# A nanobody against a Lachnoclostridium NTF2 family protein

A phenylalanine on a helix is the landmark of this site on a nuclear transport factor 2 (NTF2) family protein from Lachnoclostridium. The site also takes in strands that mix charged and hydrophobic side chains. Every structure here is modelled, and every verdict on binding is a prediction drawn from the modelled interface, not a measurement.

The target sequence: MLHTFIKDYYNTISFDRVEEWKEEALRDFFVRNAILFEYKDGIYHRKTIEEYVSEFTSLIKFHPECFEKGFQEKQVSVKIIENDIGMLVSSEYEKCYRISGKEIKEYGINNMSIVKEEGILKIACLIC

The starting nanobody: QVQLVESGGGLVQPGGSLRLSCAASRSISDLLFLGWYRQAPGKERESVASHYPGLSPTYADSVKGRFTISRDNAKNTVYLQMNSLKPEDTAVYYCTTLGPGLDYESWGQGTQVTVSS

Predicted complex (target, then binder):
């Protein structure tokens, strides 16, 4: 169940064509007031799920040439700690896209705090 | 996140020239993409000039031969040289950059270019 949730997350953020991107589908993985932090250059940038999703949508809209062959986040590894009050996931992934015929592969980490909301798994916090 | 500030716009007569500047808040030396876009009243934002390092810059057909994109890594600044300006070049001009990992930059406030007699 948790492994399927993580696979579905990566499948949802990935697409072969820009028309397949559905921001609502990604938003549904998160609790309404989820907290996201993007870690860049030693600094954590706090974002809402709305900001995170709309920024990616804007990237697709205004830089379609970066998505000529789509965009992929592929799971490389996953480590799970599960107990009575929740789940912690640390997942390494490979980000793949193509710019001007050149394939770009980059490495990242998603650290997730996952809760059950009415029996449904949701991300409460994402550090990426 | 890189912050971008455009400048250098203004009012110019047809046939004139302007040089737009786009100052970045940090290094631009390893960017994946440098670009200029424009938006005229009532129209959607459109690409004007695009540069993927390692390739030749590309330009919208309407500006080819008149506009040149360039950069100065030491000043963290991207430029758009606009020559032989026409009334149809009137728009707000925006720059954008992408860093490694598709590091998205928010659009700045833009700089107004007006070509009118």
């Amino acid at each position: 169940m948790l492994h399927t949730f993580i696979k579905d997350y990566y499948n949802t953020i990935s697409f072969d064509r820009v028309e397949e991107w559905k921001e609502e589908a990604l938003r549904d993985f998160f609790v309404r007031n989820a907290i996201l932090f993007e870690y860049k250059d030693g600094i954590y940038h706090r974002k809402t799920i709305e900001e995170y999703v709309s920024e990616f949508t804007s990237l697709i809209k205004f830089h379609p040439e970066c998505f000529e062959k789509g965009f992929q986040e592929k799971q490389v590894s996953v480590k799970i700690i599960e107990n009575d009050i929740g789940m912690l996931v640390s997942s390494e992934y490979e980000k793949c896209y193509r710019i001007s015929g050149k394939e770009i592969k980059e490495y990242g980490i998603n650290n997730m705090s996952i809760v059950k909301e009415e029996g449904i798994l949701k991300i409460a916090c994402l550090i990426c | 996140q890189v912050q971008l500030v455009e400048s250098g716009g203004g009012l110019v007569q047809p046939g004139g020239s302007l040089r737009l500047s786009c100052a970045a808040s940090r290094s631009i030396s390893d960017l994946l993409f440098l670009g200029w876009y424009r938006q005229a009243p009532g129209k959607e934002r459109e690409s004007v000039a695009s540069h993927y390092p390692g390739l030749s810059p590309t330009y919208a057909d309407s500006v080819k031969g008149r506009f040149t994109i360039s950069r100065d890594n030491a000043k963290n600044t991207v430029y758009l040289q606009m020559n032989s300006l026409k009334p149809e070049d009137t728009a707000v001009y925006y720059c954008t950059t992408l860093g490694p990992g598709l590091d998205y930059e928010s659009w700045g406030q833009g700089t107004q270019v007006t070509v009118s007699s």

Residues are numbered sequentially along each chain, not by an antibody scheme. Each variant is compared with its parent, the best design up to that point.

## The CDR1 and CDR3 loops

What does R26L+L98P do to the starting design?

The variant ranks worse. It removes a positive charge from CDR1 and puts a backbone-restricting proline in CDR3. Neither design can be placed reliably on the target, so contacts cannot explain the loss.

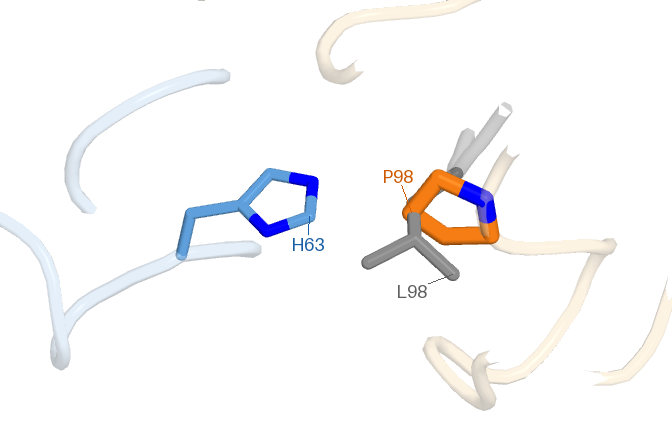
L98P near target His63, with the old binder laid onto the new pose; close-ups show old side chains in gray, new ones in orange and target residues in blue. Here and below, any dashes link polar atoms that lie close in one sampled model; some don't hold up in repeat predictions, and the text doesn't count them.

How does R26K+P100R compare?

Computed binding stays about level, and the parent is retained. Lysine preserves the CDR1 charge, while arginine replaces a rigid CDR3 proline with a long, positive side chain. The binding geometry remains uncertain.

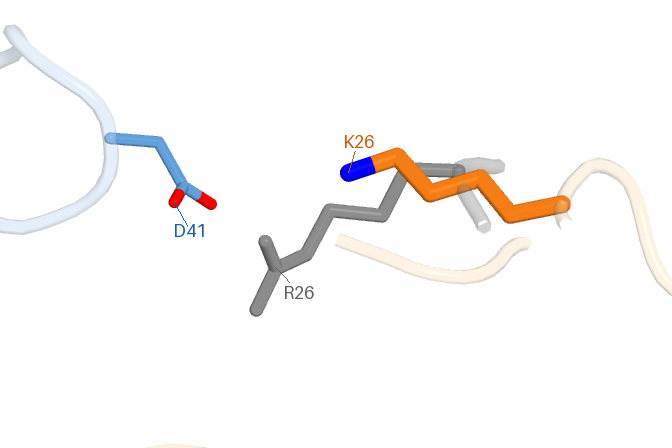
R26K, shown with target Asp41.

What comes of P100A+L102E?

It is predicted to bind worse. CDR3 loses its proline and trades a hydrophobic leucine for an acid. With no dependable pose, and both changes made together, the cause is open.

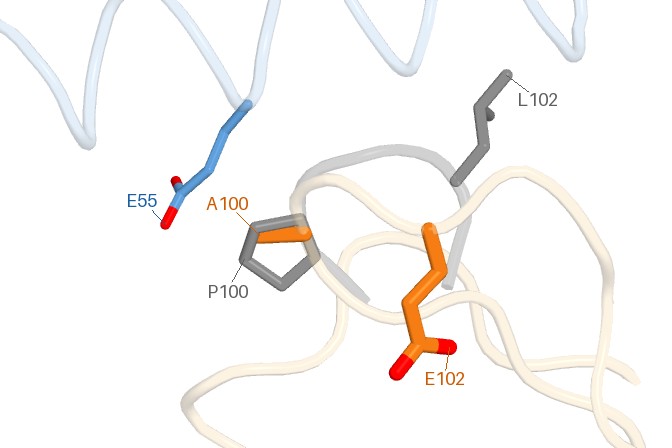
P100A+L102E near target Glu55, with the old binder laid onto the new pose.

And P100T alone?

Computed binding goes down. Threonine adds a hydroxyl and frees the backbone, so the loop may miss proline's stiffness, though there are no trustworthy contacts to support that idea.

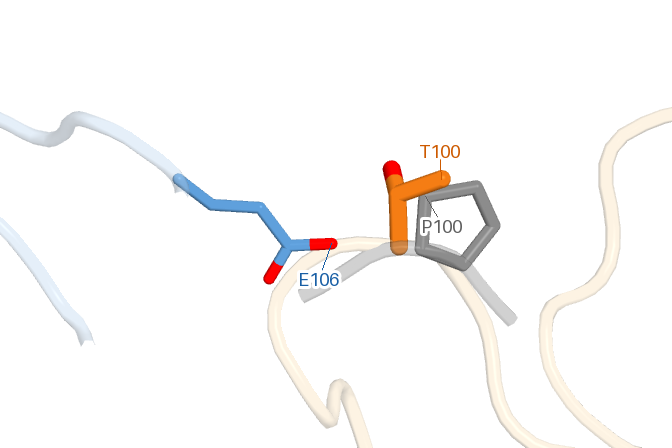
P100T, shown with target Glu106.

Where does L102M+Y104I rank?

It ranks worse, leaving the starting design as the parent. CDR3 receives a more flexible hydrophobic residue at 102 and loses an aromatic ring at 104. The nanobody still has no clear placement, and neither change can be singled out.

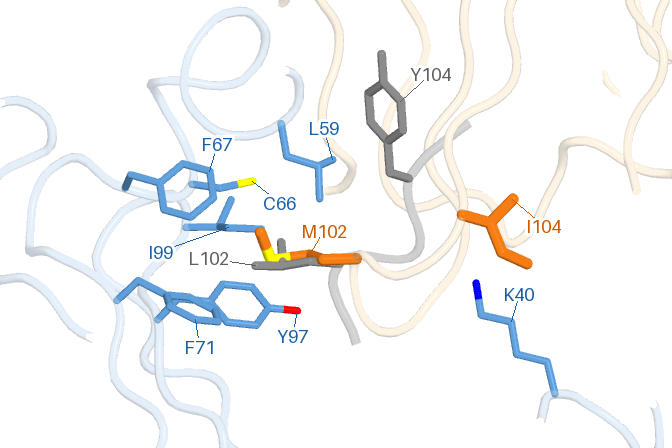
L102M+Y104I among target Lys40, Leu59, Cys66, Phe67, Phe71, Tyr97 and Ile99.

## CDR3 along the target's strands and helices

What happens with Y104F?

The variant ranks better and becomes the parent. The nanobody now takes a well-defined pose, with its Phe104 resting against target Lys40 and His45. Only a hydroxyl has been removed, which suggests that this patch of strand suits an aromatic ring without a polar tip.

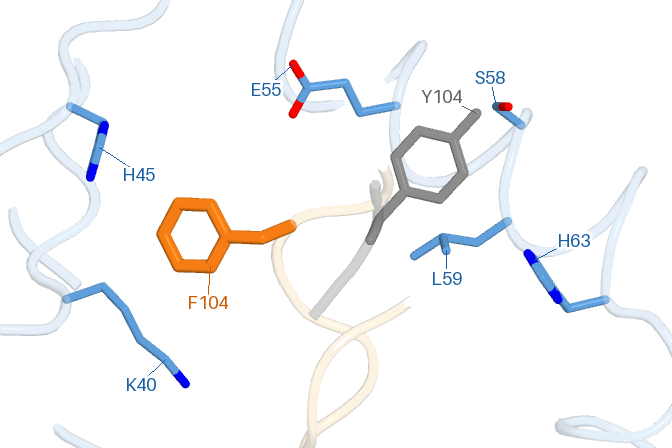
Y104F with target Lys40, His45, Glu55, Ser58, Leu59 and His63.

How does D103S fare next door?

It is predicted to bind worse and is dropped. In the parent, binder Asp103 forms salt bridges with target Lys40 and Lys95; with serine, the pose becomes uncertain. Pairing a negative charge with these lysines probably helps hold CDR3 in place.

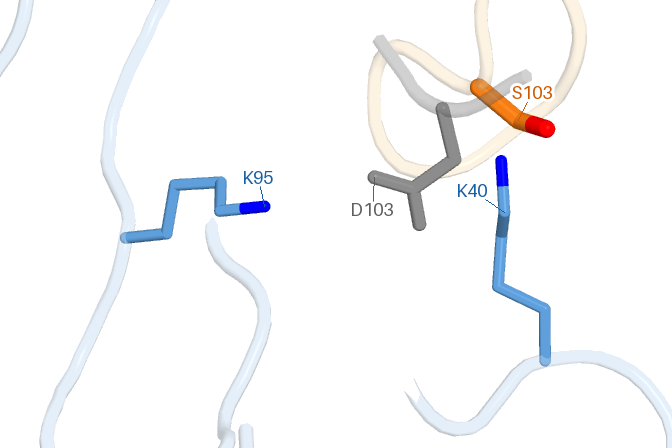
D103S beside target Lys40 and Lys95.

What is the effect of E105L?

The ranking is essentially unchanged, so glutamate stays. Binder Glu105 hydrogen-bonds to target Ser58 and His63 and lies against Leu59. Leucine gives up those bonds but touches Ser58 and Leu59. Elsewhere, binder Leu102 gains contact with target Leu59, and binder Asp103 with target Lys40. The added packing may offset the lost hydrogen bonds.

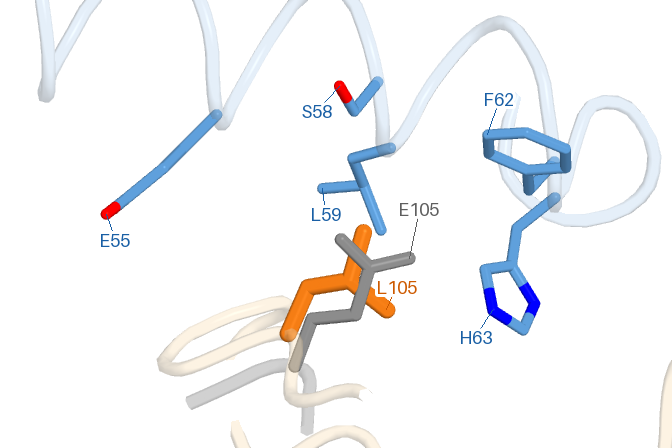
E105L with target Glu55, Ser58, Leu59, Phe62 and His63.

## Around target His63

What does F33Y do in CDR1?

Computed binding goes down. The parent's Phe33 sits against target His63, whereas the tyrosine variant has no reliable placement. The added hydroxyl may crowd this contact or be buried without a hydrogen-bond partner.

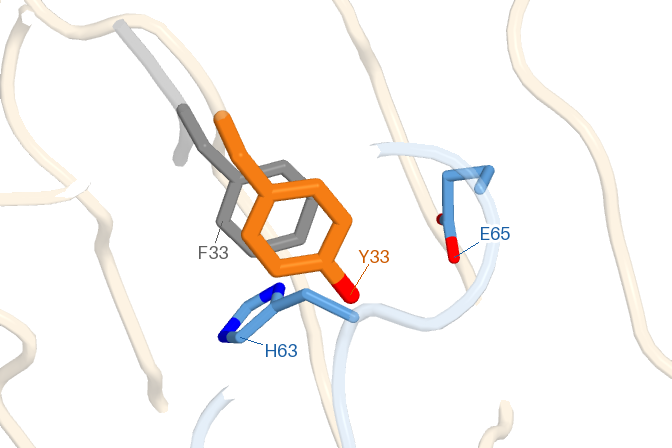
F33Y beside target His63 and Glu65.

How about L98M in CDR3?

This variant ranks worse, and the parent stands. Binder Leu98 nestles against target Leu59 and His63, but with methionine the pose is no longer well defined. A compact, branched side chain plausibly fits here better than a longer, more flexible one.

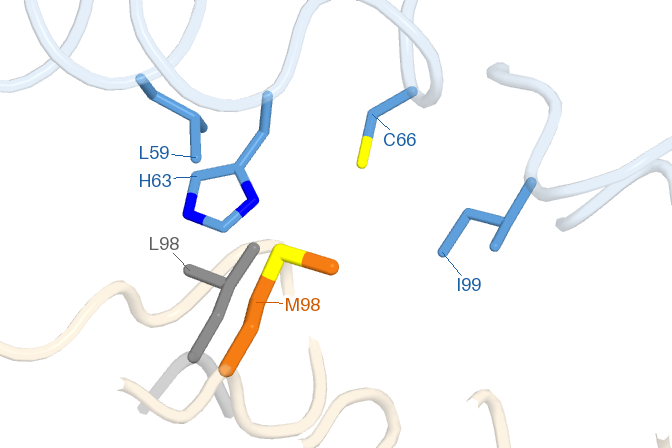
L98M with target Leu59, His63, Cys66 and Ile99.

## The CDR2 loop

What follows from P57I?

The variant is predicted to bind far better, and the change joins Y104F in the parent. Neither proline nor isoleucine at 57 makes lasting contact with the target, but nearby binder Leu55 now meets target Ile99. The benefit therefore looks indirect: removing proline may let CDR2 bring these two hydrophobic side chains together.

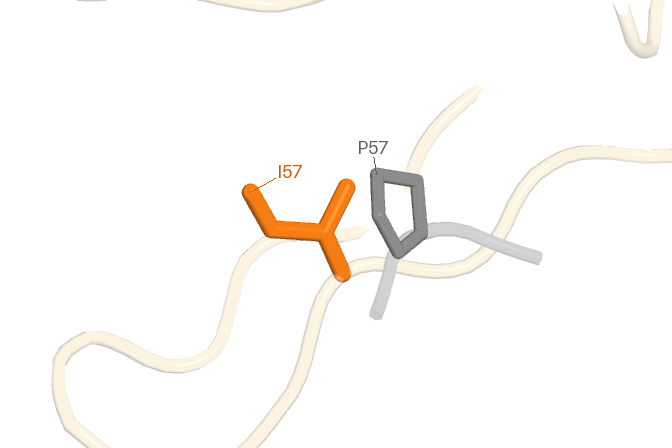
P57I, with no target residue close enough to be drawn.

## CDR3 and the target's lysines

How does the design respond to G99A?

It ranks far worse. Neither residue at binder position 99 touches the target consistently, yet the pose shifts. Binder Asp103 loses its salt bridge to target Lys95, while binder Tyr52 and Phe104 part from target Cys66 and Glu38, respectively. New contacts from binder Leu55, Leu102 and Asp103 to target Ser100, Leu59 and Lys40, in that order, do not compensate. The methyl group may reshape the loop while offering no interaction of its own.

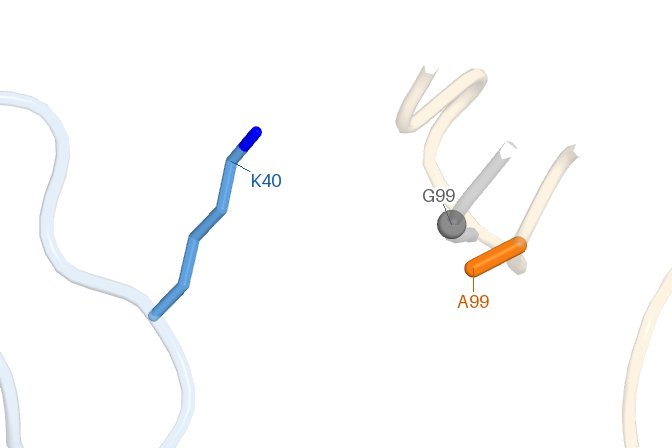
G99A, shown with target Lys40.

What does D103N do?

Computed binding goes down sharply, so the parent is kept. Its Asp103 forms a salt bridge with target Lys95, despite lying near the like charge of target Glu38. Asparagine is similar in shape but neutral, and leaves the pose uncertain. As with serine earlier, the result suggests that this parent depends on the charge.

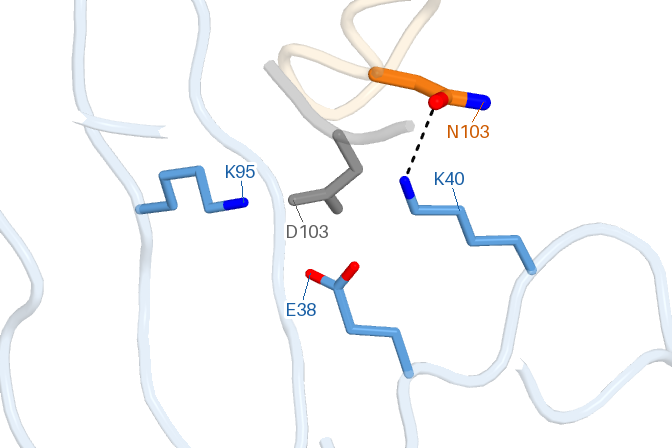
D103N with target Glu38, Lys40 and Lys95.

Where does G99D+E105Q land?

It ranks better, and both changes are carried forward. Binder Asp99 makes a salt bridge to target Lys40, where glycine had no stable contact. Binder Gln105 keeps glutamate's hydrogen bond to target Ser58 and its contact with Leu59. The new bridge could explain why aspartate is accepted where alanine is not, but neither change is tested alone, so the gain belongs to the pair.

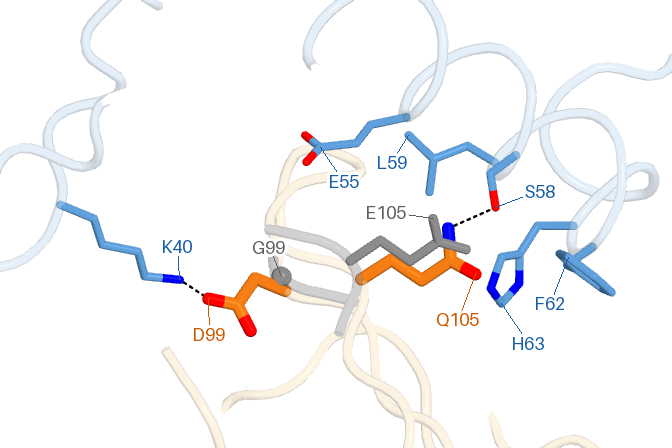
G99D+E105Q with target Lys40, Glu55, Ser58, Leu59, Phe62 and His63.

What is the result of P100H+D103S?

Computed binding goes up, making this variant the parent. Binder Pro100 only grazes target Lys40 and Glu106, and histidine merely brushes Glu106. Binder Ser103 has no persistent target contact, so both the salt bridge to Lys95 and the like-charge approach to Glu38 disappear. Binder Gly101 also loses a backbone hydrogen bond to target Tyr97.

These contacts do not readily explain the gain, and D103S alone ranks worse in an earlier parent. With binder Asp99 now paired to target Lys40, a second acid may no longer be worth its repulsion from target Glu38. Alternatively, the histidine may make up for a loss at 103.

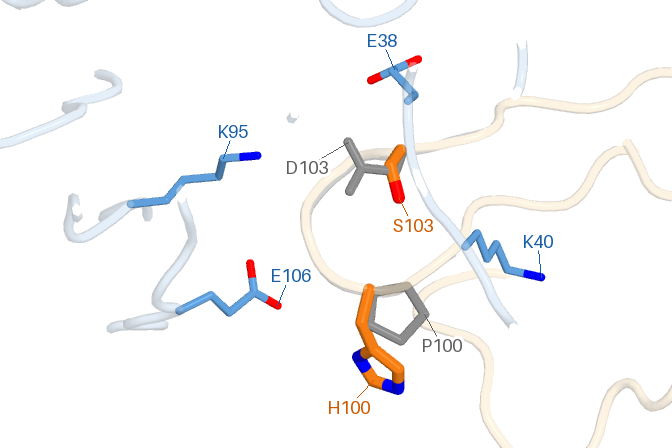
P100H+D103S with target Glu38, Lys40, Lys95 and Glu106.

## CDR1 beside target Ile99

How does L32Y compare with the parent?

It ranks worse and is set aside. Binder Leu32 leans on target Ile99; tyrosine keeps that contact and adds a hydrogen bond to target Tyr97, while binder His100 settles against target Lys40. However, binder Gly101 loses its backbone hydrogen bonds to target Lys95 and Glu106. The larger ring may nudge CDR3 aside, costing more than it adds.

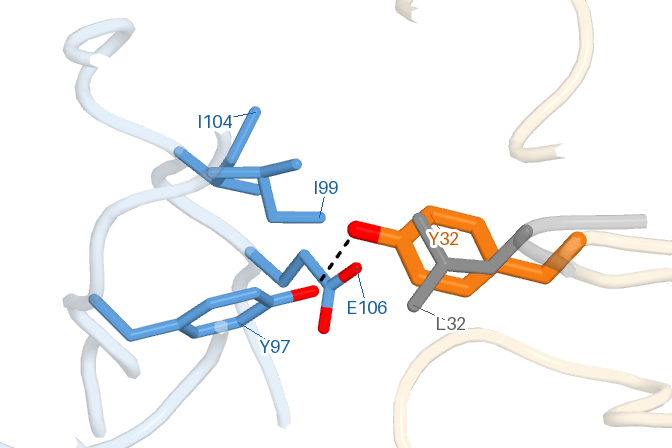
L32Y with target Tyr97, Ile99, Ile104 and Glu106.

## The whole interface

Which design ranks best overall?

The nanobody carrying P57I+G99D+P100H+D103S+Y104F+E105Q does. It is predicted to bind far better than the start, and its interface is modelled with confidence.

Its sequence: QVQLVESGGGLVQPGGSLRLSCAASRSISDLLFLGWYRQAPGKERESVASHYPGLSITYADSVKGRFTISRDNAKNTVYLQMNSLKPEDTAVYYCTTLDHGLSFQSWGQGTQVTVSS

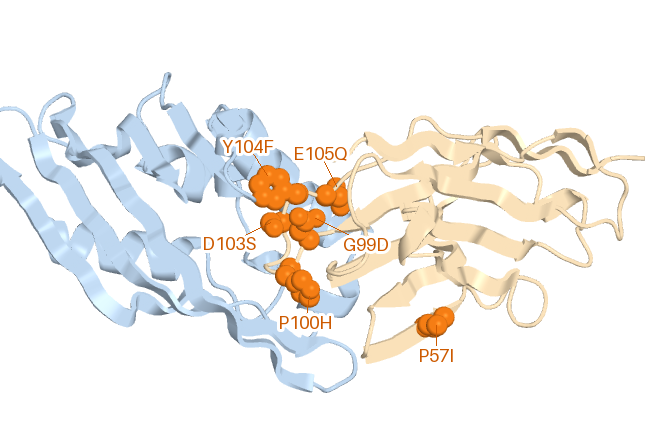
The whole final complex, with the target in pale blue, the binder in pale orange and side chains that differ from the start as orange spheres.

What does this target want from a binder?

The predictions favor a largely hydrophobic, aromatic face. In CDR3, that means Phe104 against target Glu38, Lys40 and His45; Leu98 against target Leu59 and His63; and Leu102 among target Cys66, Phe67, Phe71 and Tyr97. Binder Phe33 also meets target His63, and framework Tyr37, Arg45 and Trp107 gather around the landmark, target Phe62. Binder Leu32, Tyr52 and Leu55 cover target Ile99, with isoleucine preferred over proline at nearby binder position 57.

Among polar contacts, they favor a CDR3 acid within reach of target Lys40 or Lys95, supplied in the best design by Asp99. Hydrogen bonds link the binder's Gly101 backbone to target Lys95 and Glu106, its Tyr52 to target His63 and Glu65, and its Ser56 to target Ser100. Binder position 105 appears tolerant, accepting glutamate, leucine or glutamine.

The predictions argue against tyrosine at binder positions 32, 33 and 104, methionine at 98 and alanine at 99. They also discourage neutralizing Asp103 when no other CDR3 acid pairs with the target's lysines.